User: A lone histidine sits among arginines and leucines on the helical face of this target, a transposase from Actinomycetes.

Target sequence: MTLTTTRISPDWPCQVKTPGSYDWERSAAKWLRELVPARYASYPALIRHPVLLARHAQIQVQQEIRVARTALQTARADLPGLGLPESVIEHTIKLYAAEVLQLQHIARSVRAVSQALVEHNAGR

Starting minibinder: LGELQRAAMAAYEKLKADPTPKNRKEAKRLLVNFVVAVLDSNSPEKDRLIEEGVELNRAIRRVQ

Modelled complex:
Amino acid sequence: MTLTTTRISPDWPCQVKTPGSYDWERSAAKWLRELVPARYASYPALIRHPVLLARHAQIQVQQEIRVARTALQTARADLPGLGLPESVIEHTIKLYAAEVLQLQHIARSVRAVSQALVEHNAGR
Amino acid sequence: LGELQRAAMAAYEKLKADPTPKNRKEAKRLLVNFVVAVLDSNSPEKDRLIEEGVELNRAIRRVQ
């Protein structure tokens, strides 16, 4: 019998316990609450059902990616009109580019956690 | 865009061979420069190129 080593998704967030561990769903919910506006994190349905919280977090993060990409794509046209020095404009553009990379990484992590939550619910 | 992507890839290979904080910072810097160039472009391959940047970022993060 070959012992299969379960591989955690390379996108799995370090803040969330390995799927199948005793408390992994609670750790997932705790992490997902950090990704949504506090108002949504306090809604009873989202508190009680991590799969709903994960769905909201997916939508939230995707919208944040759109915001960061738009901010970057328009920065060269818009920011000189605010009287900002070129060095500030270039720094801001690089900040948004770094933010796009970070948010894409978070989005992959949310997708991995969401898939695990869906599979757990389906197997109940 | 190709030049910037190749520069970021080369910096990643150097980081993989010699994992120092200096090499990590340089790889991240060149990756950000590539992503800026992709997002500044009107390329129809923009989404694909961003995904390639995300994959490179993941590779950089994994280097011990």
């Amino acid at each position: 019998m070959t012992l299969t080593t379960t591989r955690i998704s390379p996108d799995w967030p370090c803040q969330v316990k390995t799927p199948g561990s005793y408390d992994w769903e609670r750790s997932a919910a705790k992490w997902l609450r950090e990704l949504v506006p506090a108002r949504y994190a306090s809604y009873p349905a989202l508190i009680r059902h991590p799969v709903l919280l994960a769905r909201h977090a997916q939508i939230q993060v995707q919208q944040e990616i759109r915001v960061a990409r738009t901010a970057l794509q328009t920065a060269r046209a818009d920011l000189p009109g605010l009287g900002l020095p070129e060095s500030v404009i270039e720094h801001t553009i690089k900040l948004y580019a770094a933010e796009v990379l970070q948010l894409q990484h978070i989005a992959r992590s949310v997708r991995a956690v969401s898939q695990a939550l869906v599979e757990h619910n389906a197997g109940r | 865009l190709g030049e910037l992507q190749r520069a970021a890839m080369a910096a990643y290979e150097k980081l993989k061979a010699d994992p120092t904080p200096k090499n990590r910072k340089e790889a991240k810097r060149l990756l950000v420069n590539f992503v800026v160039a992709v997002l500044d472009s009107n390329s129809p391959e923009k989404d694909r190129l961003i995904e390639e940047g995300v994959e490179l970022n993941r590779a950089i993060r994994r280097v011990q």

Reply: Every structure and binding outcome here is a computer prediction, with nothing measured. Each round mutates the template, meaning the best design so far, which meets the target through its second and third helices.

User: Binder Leu31 rests against target Leu101, which binder Asn57 only grazes. Is L31D+N57V predicted to bind less or more avidly than the template?

Reply: Far less avidly, and the model finds no reliable way to dock it. Placing a charge against a leucine is a likely cost, but the two mutations cannot be judged separately.

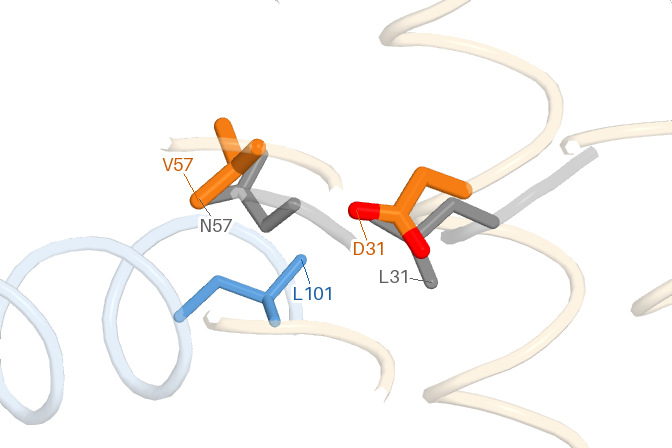
L31D+N57V beside target Leu101, with old side chains in gray, new ones in orange and target residues in blue. Each close-up shows one of several predicted models, with close polar atoms joined by dashes; the text counts only contacts that most of the models share.

User: Binder Val32 touches target Lys94, while binder Arg58 pairs with target Asp11 but lies near the target's positive Arg108. Is V32I+R58E expected to enhance affinity, reduce it or neither?

Reply: It greatly enhances predicted affinity, and this variant becomes the template. Ile32 reaches target Ala97 and Ala98 as well as Lys94. Glu58 lies against target Arg108 and His105, hydrogen bonding to the histidine. Fuller packing and relief of positive-charge repulsion may both help, despite the new clash of charge with Asp11.

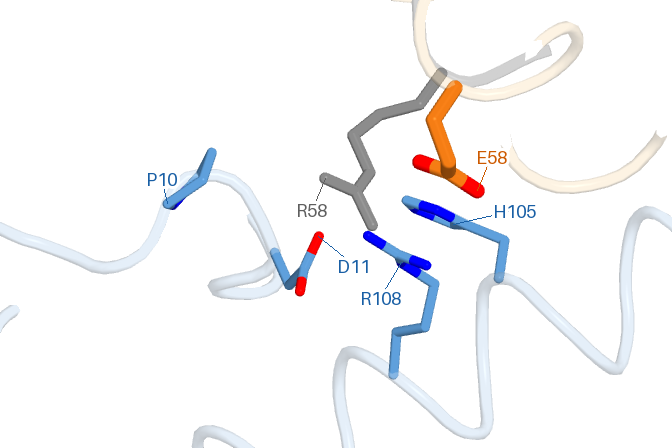
R58E among target Pro10, Asp11, His105 and Arg108.

User: Binder Arg61 leans on target His105 and hydrogen bonds to it. R61Y: keep or toss?

Reply: Toss; predicted binding worsens. Tyr61 still touches the histidine but loses the hydrogen bond, while binder Asn57 gains one to the backbone of target Leu101. The bulky ring may simply suit this spot poorly.

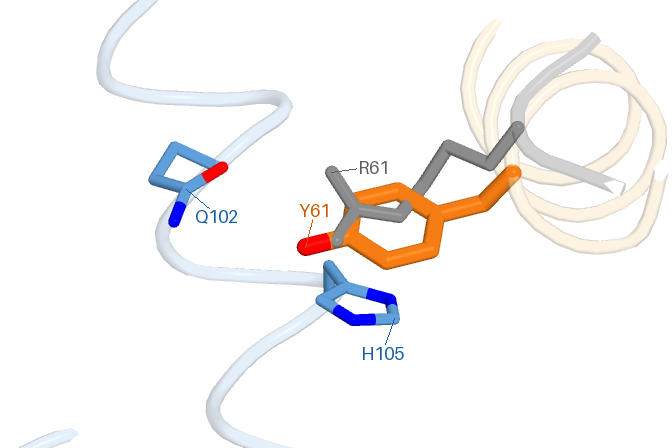
R61Y near target Gln102 and His105.

User: Binder Glu58 contacts target His105 and Arg108, close to Asp11. How would E58D change engagement?

Reply: It weakens modelled engagement. Asp58 keeps the His105 hydrogen bond and forms a salt bridge with Arg108, which binder Val54 now touches too. However, the shorter side chain packs against neither target residue, and that probably outweighs the gains.

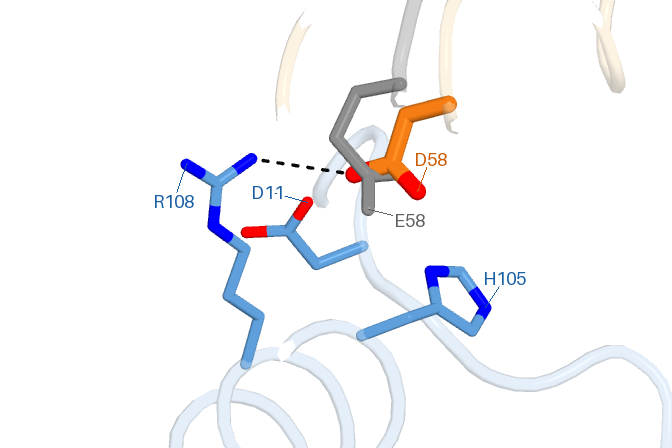
E58D with target Asp11, His105 and Arg108.

User: Binder Val36 sits against target Ile93 and Lys94, and binder Asn57 against target Leu101. Should V36Y+N57V bind less or more avidly?

Reply: Far less avidly in the prediction, with no trustworthy bound arrangement. Tyrosine may be too large for the valine's space, though replacing Asn57 could also contribute.

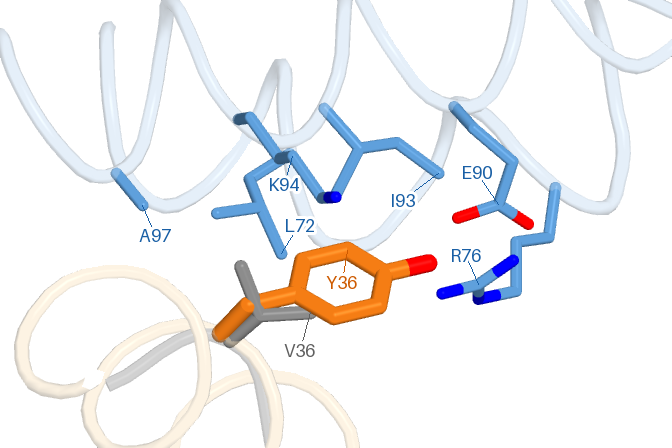
V36Y laid onto the template's pose, near target Ile93, Lys94 and Ala97.

User: How would you categorise V36F alone, replacing that same valine against target Ile93 and Lys94?

Reply: As a large loss of predicted affinity, again without a dependable pose. This time position 36 is isolated, which supports the inference that an aromatic ring crowds the target helix.

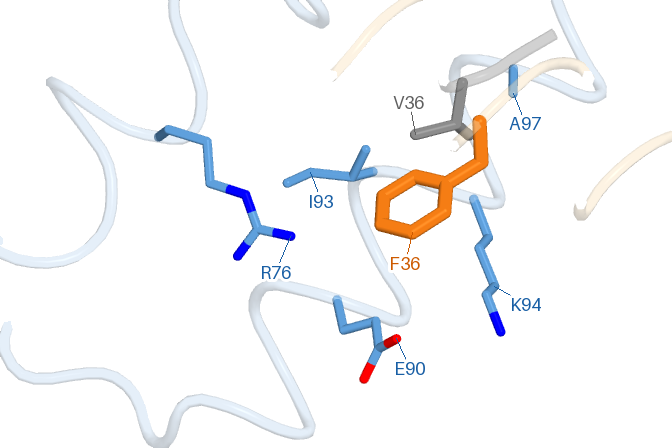
V36F facing target Arg76, Ile93, Lys94 and Ala97.

User: Binder Val35 touches target Ala97 and Leu101. Binder Leu39 touches target Arg69 and Leu72, with a backbone hydrogen bond to Gln73. Keep or toss V35E+L39P?

Reply: Toss; computed binding is far worse, and the binder's placement becomes uncertain. Glutamate brings charge to a nonpolar patch and proline tends to break helices, so either could be responsible.

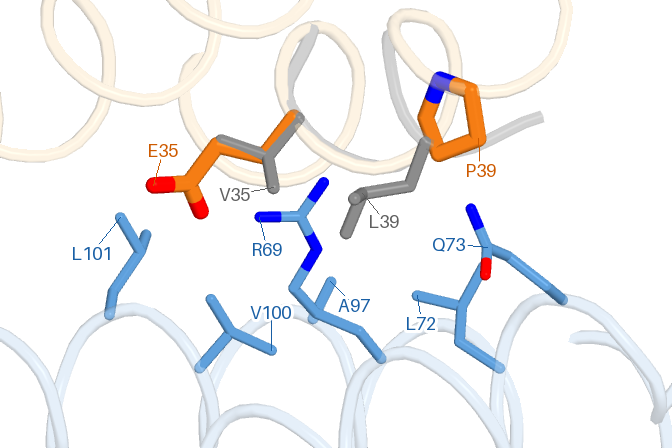
V35E+L39P laid onto the template's pose, by target Arg69, Leu72, Ala97 and Leu101.

User: What does L39R alone do to engagement, where the leucine meets target Arg69, Leu72 and Gln73?

Reply: It sharply weakens predicted engagement. Arg39 lies against Leu72 and Gln73, but the Arg69 contact and the backbone hydrogen bond are gone. A positive side chain is probably unwelcome near the target's arginine, whose hydrocarbon stem a leucine can lean on.

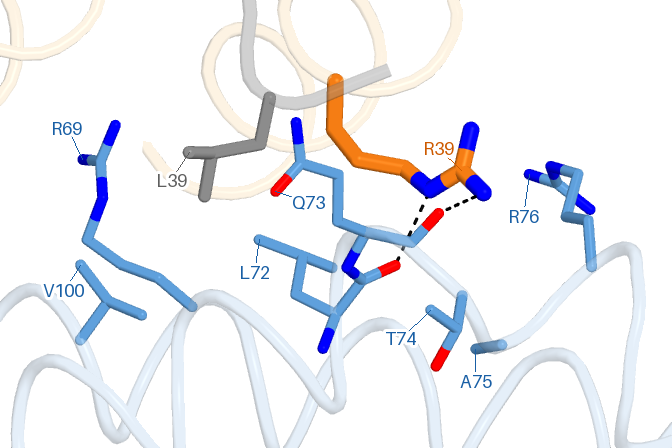
L39R among target Arg69, Leu72, Gln73 and Arg76.

User: Binder Ile50 only brushes target Gln104. Does the model have I50W binding less or more avidly?

Reply: About equally avidly in the model, so the template stays. Trp50 reaches target Val100 and Leu101, and binder Asn33 gains a hydrogen bond to target Lys94. Meanwhile, binder Val35 loses target Ala97 and Leu101, and binder Asp47 loses its salt bridge to target Arg69. Gains and losses appear to cancel.

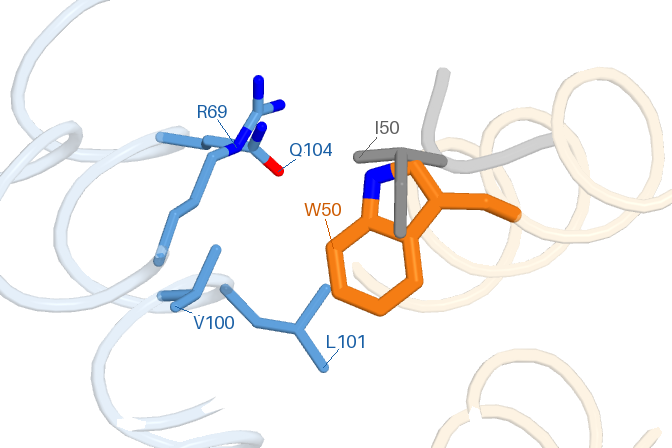
I50W near target Arg69, Val100, Leu101 and Gln104.

User: Binder Glu58 packs against target His105 and Arg108 but shares the charge of nearby target Asp11. Which category fits E58Q: enhancing, reducing or neutral?

Reply: Affinity-reducing, as computed. Gln58 hydrogen bonds to all three and still rests on His105, while binder Val54 and Glu55 take over the packing against Arg108. A negative charge near that arginine seems worth more than easing repulsion from Asp11.

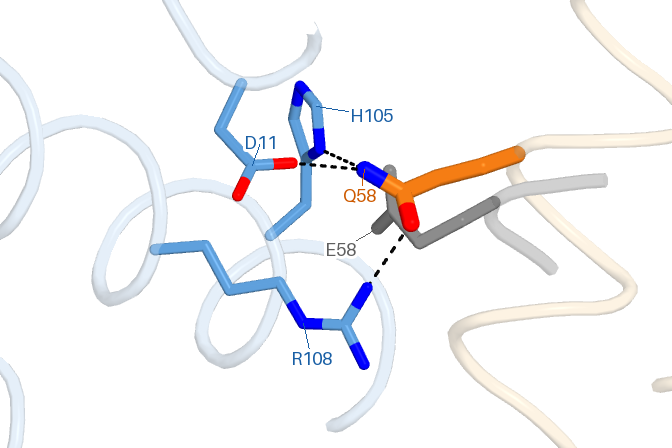
E58Q beside target Asp11, His105 and Arg108.

User: Binder Lys46 makes only glancing contact with target Arg69 and Gln73. K46L: keep or toss?

Reply: Either, since predicted binding is essentially unaffected; the template retains lysine. Leu46 skims the same two residues, so the position is probably too peripheral for this swap to matter.

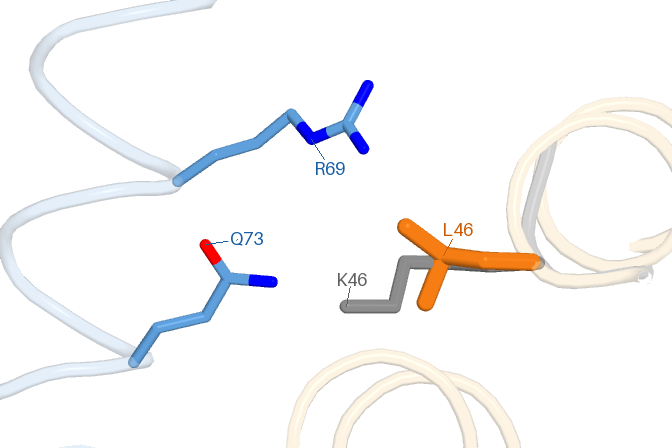
K46L near target Arg69 and Gln73.

User: Binder Glu55 forms a salt bridge with target Arg108. How would E55D change engagement?

Reply: It leaves modelled engagement about the same and is not carried forward. Asp55 preserves the bridge, suggesting that either acid serves. Binder Glu51 adds a backbone hydrogen bond to Arg108, and binder Val54 meets target Leu101 and His105, without evident benefit.

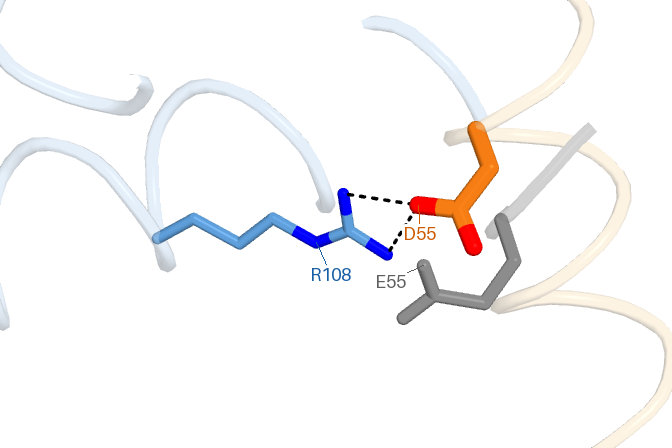
E55D opposite target Arg108.

User: E55D+R61S changes both that salt-bridging glutamate and the arginine bonded to target His105. Is the expected binding less or more avid?

Reply: It is predicted to be about equally avid, and the template stands. Ser61 has no lasting target contact, while Asp55 keeps its bridge and the extra contacts seen with E55D return. Those may compensate, but in any case Arg61 appears dispensable in this combination.

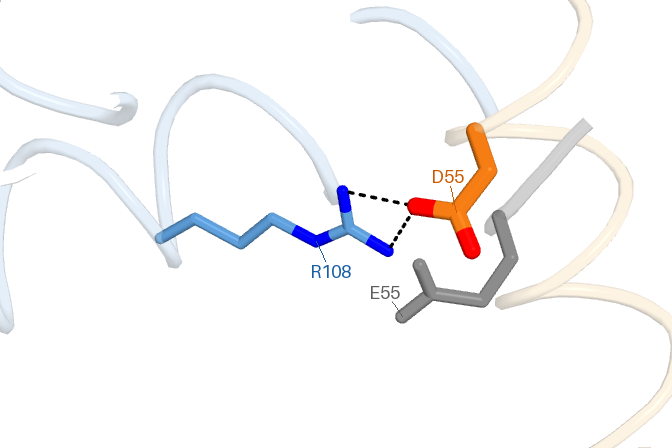
The E55D mutation of E55D+R61S, with target Arg108.

User: Binder Ile50 grazes target Gln104, and binder Val54 sits against it. How would you classify I50K+V54M?

Reply: As strongly affinity-reducing in the prediction. Met54 still meets Gln104, but Lys50 finds no stable partner. Binder Val35 loses target Ala97, and the bridge from binder Asp47 to target Arg69 breaks. Lysine near that arginine may be unfavorable, though methionine's share is unknown.

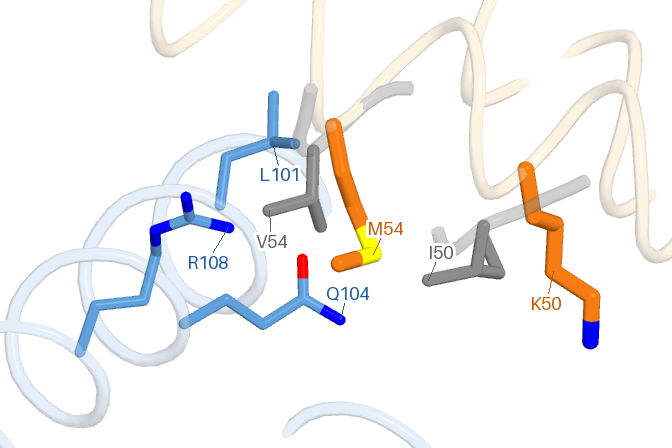
I50K+V54M with target Leu101, Gln104 and Arg108.

User: Binder Asp40 makes a salt bridge with target Arg76. Keep or toss D40T?

Reply: Keep; predicted binding improves, and Thr40 joins Ile32 and Glu58 in the template. It hydrogen bonds to Arg76 in place of the salt bridge. That exchange alone does not explain the gain.

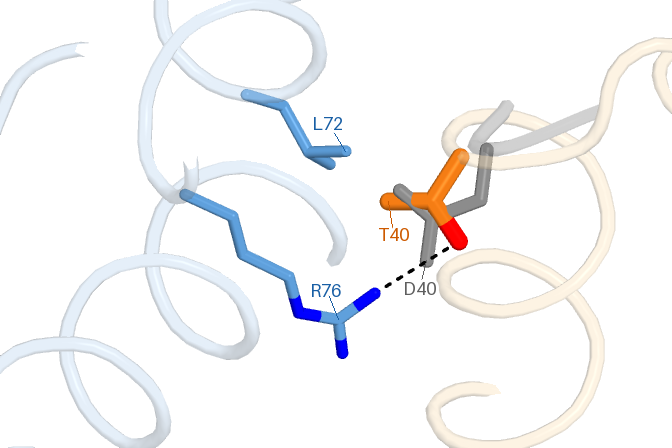
D40T beside target Leu72 and Arg76.

User: In this template, binder Glu58 has a salt bridge to target Arg108, alongside its packing and its hydrogen bond to target His105. What does E58Y do to engagement?

Reply: It greatly weakens computed engagement. Tyr58 touches His105 and hydrogen bonds to target Asp11, but gives up Arg108 and the bond to the histidine. A neutral ring apparently cannot replace the acid's hold on both.

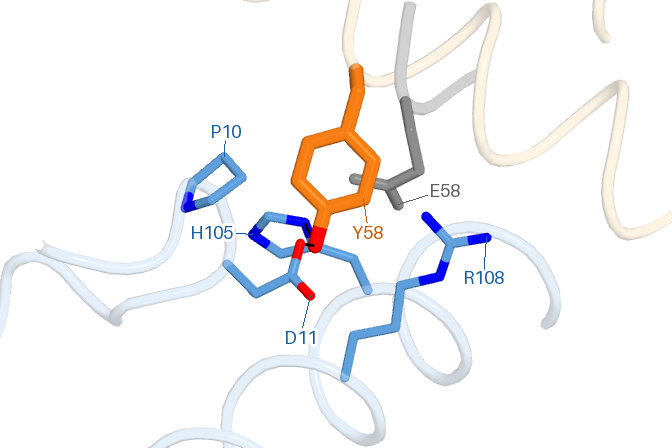
E58Y among target Pro10, Asp11, His105 and Arg108.

User: Binder Arg61 still rests on target His105 and hydrogen bonds to it. Would R61Q bind less or more avidly?

Reply: Far less avidly, by the model. Gln61 keeps the packing without the hydrogen bond, as tyrosine does. That loss may matter, but serine is tolerated alongside E55D in the earlier template, so the bond cannot fully explain the drop.

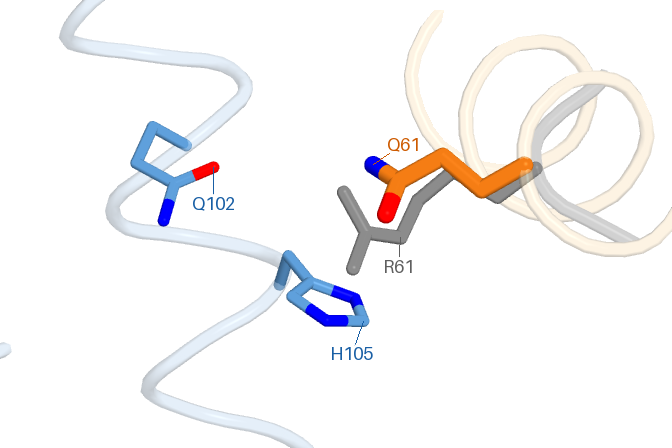
R61Q next to target Gln102 and His105.

User: How would you categorise E58W, replacing the glutamate that holds target His105 and Arg108?

Reply: As another large reduction in predicted affinity. Trp58 retains only the packing against His105. Binder Val54 picks up Arg108, but binder Thr40 and Arg61 lose their hydrogen bonds to target Arg76 and His105, respectively. Besides removing the charge, the big ring may shift how the binder sits.

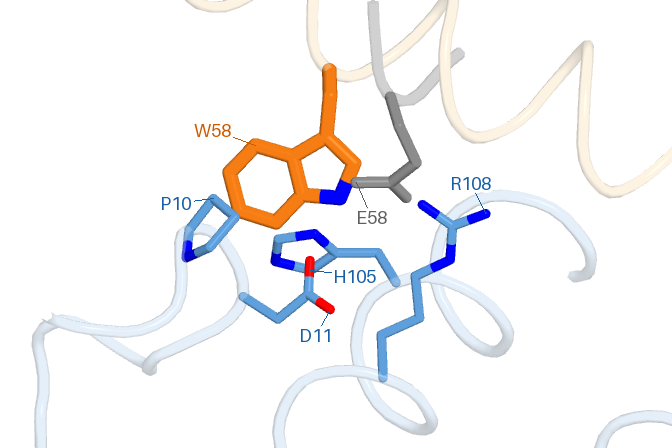
E58W facing target Pro10, Asp11, His105 and Arg108.

User: Binder Ile50 now just skims target Arg69. I50Y: keep or toss?

Reply: Keep; modelled binding improves, making this the template. Tyr50 lies against target Arg69 and Val100 and hydrogen bonds to Gln104. Binder Val35 loses target Ala97 and binder Asp47 loses its Arg69 bridge, but both losses also occur with I50W and I50K+V54M, so they do not distinguish the outcomes. Tyrosine's advantage over tryptophan may be that it adds a polar bond while leaving Val35 on target Leu101.

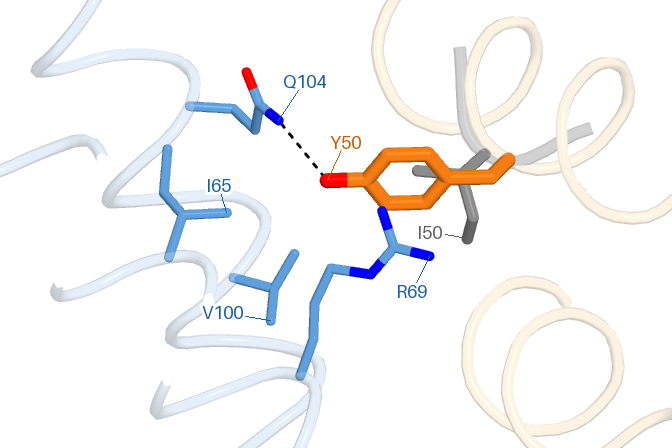
I50Y among target Ile65, Arg69, Val100 and Gln104.

User: Which design ranks highest overall?

Reply: The one carrying V32I+D40T+I50Y+R58E. It is predicted to bind far better than the starting design, and its interface is modelled with confidence.

Its sequence: LGELQRAAMAAYEKLKADPTPKNRKEAKRLLINFVVAVLTSNSPEKDRLYEEGVELNEAIRRVQ

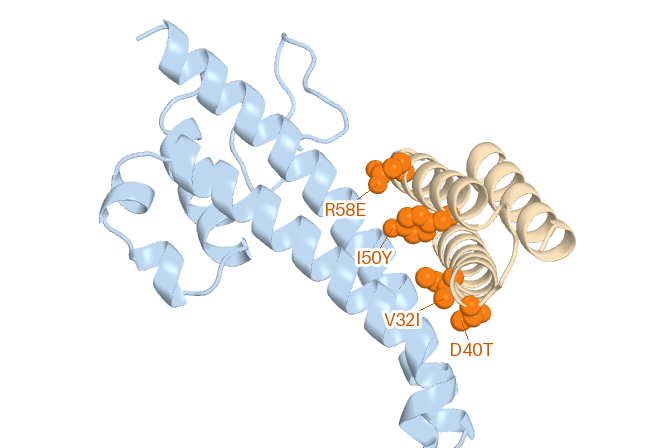
The whole final complex, with the target in pale blue, the binder in pale orange and side chains that differ from the start as orange spheres.

User: What does this target want from a binder?

Reply: On the binder's second helix, the predictions favor aliphatic side chains: Leu31 and Val35 on target Leu101, Ile32 and Val36 along the target stretch from Ile93 to Ala98, and Leu39 against target Arg69 and Leu72. At binder position 40, they prefer threonine to aspartate as a partner for target Arg76.

On the third helix, they favor side chains that combine packing with polar bonds. Binder Tyr50 spans target Arg69, Val100 and Gln104, and binder Glu58 seems to have both the length and the charge for target His105 and Arg108. Either acid works at binder position 55. Arginine is the safest choice at 61, although serine is tolerated together with Asp55.

The predictions argue against an aromatic ring at binder position 36, arginine at 39, a shorter acid or a neutral replacement at 58, and tyrosine or glutamine at 61. Charges at 31, 35 or 50 and proline at 39 also look risky, though that evidence comes only from paired mutations.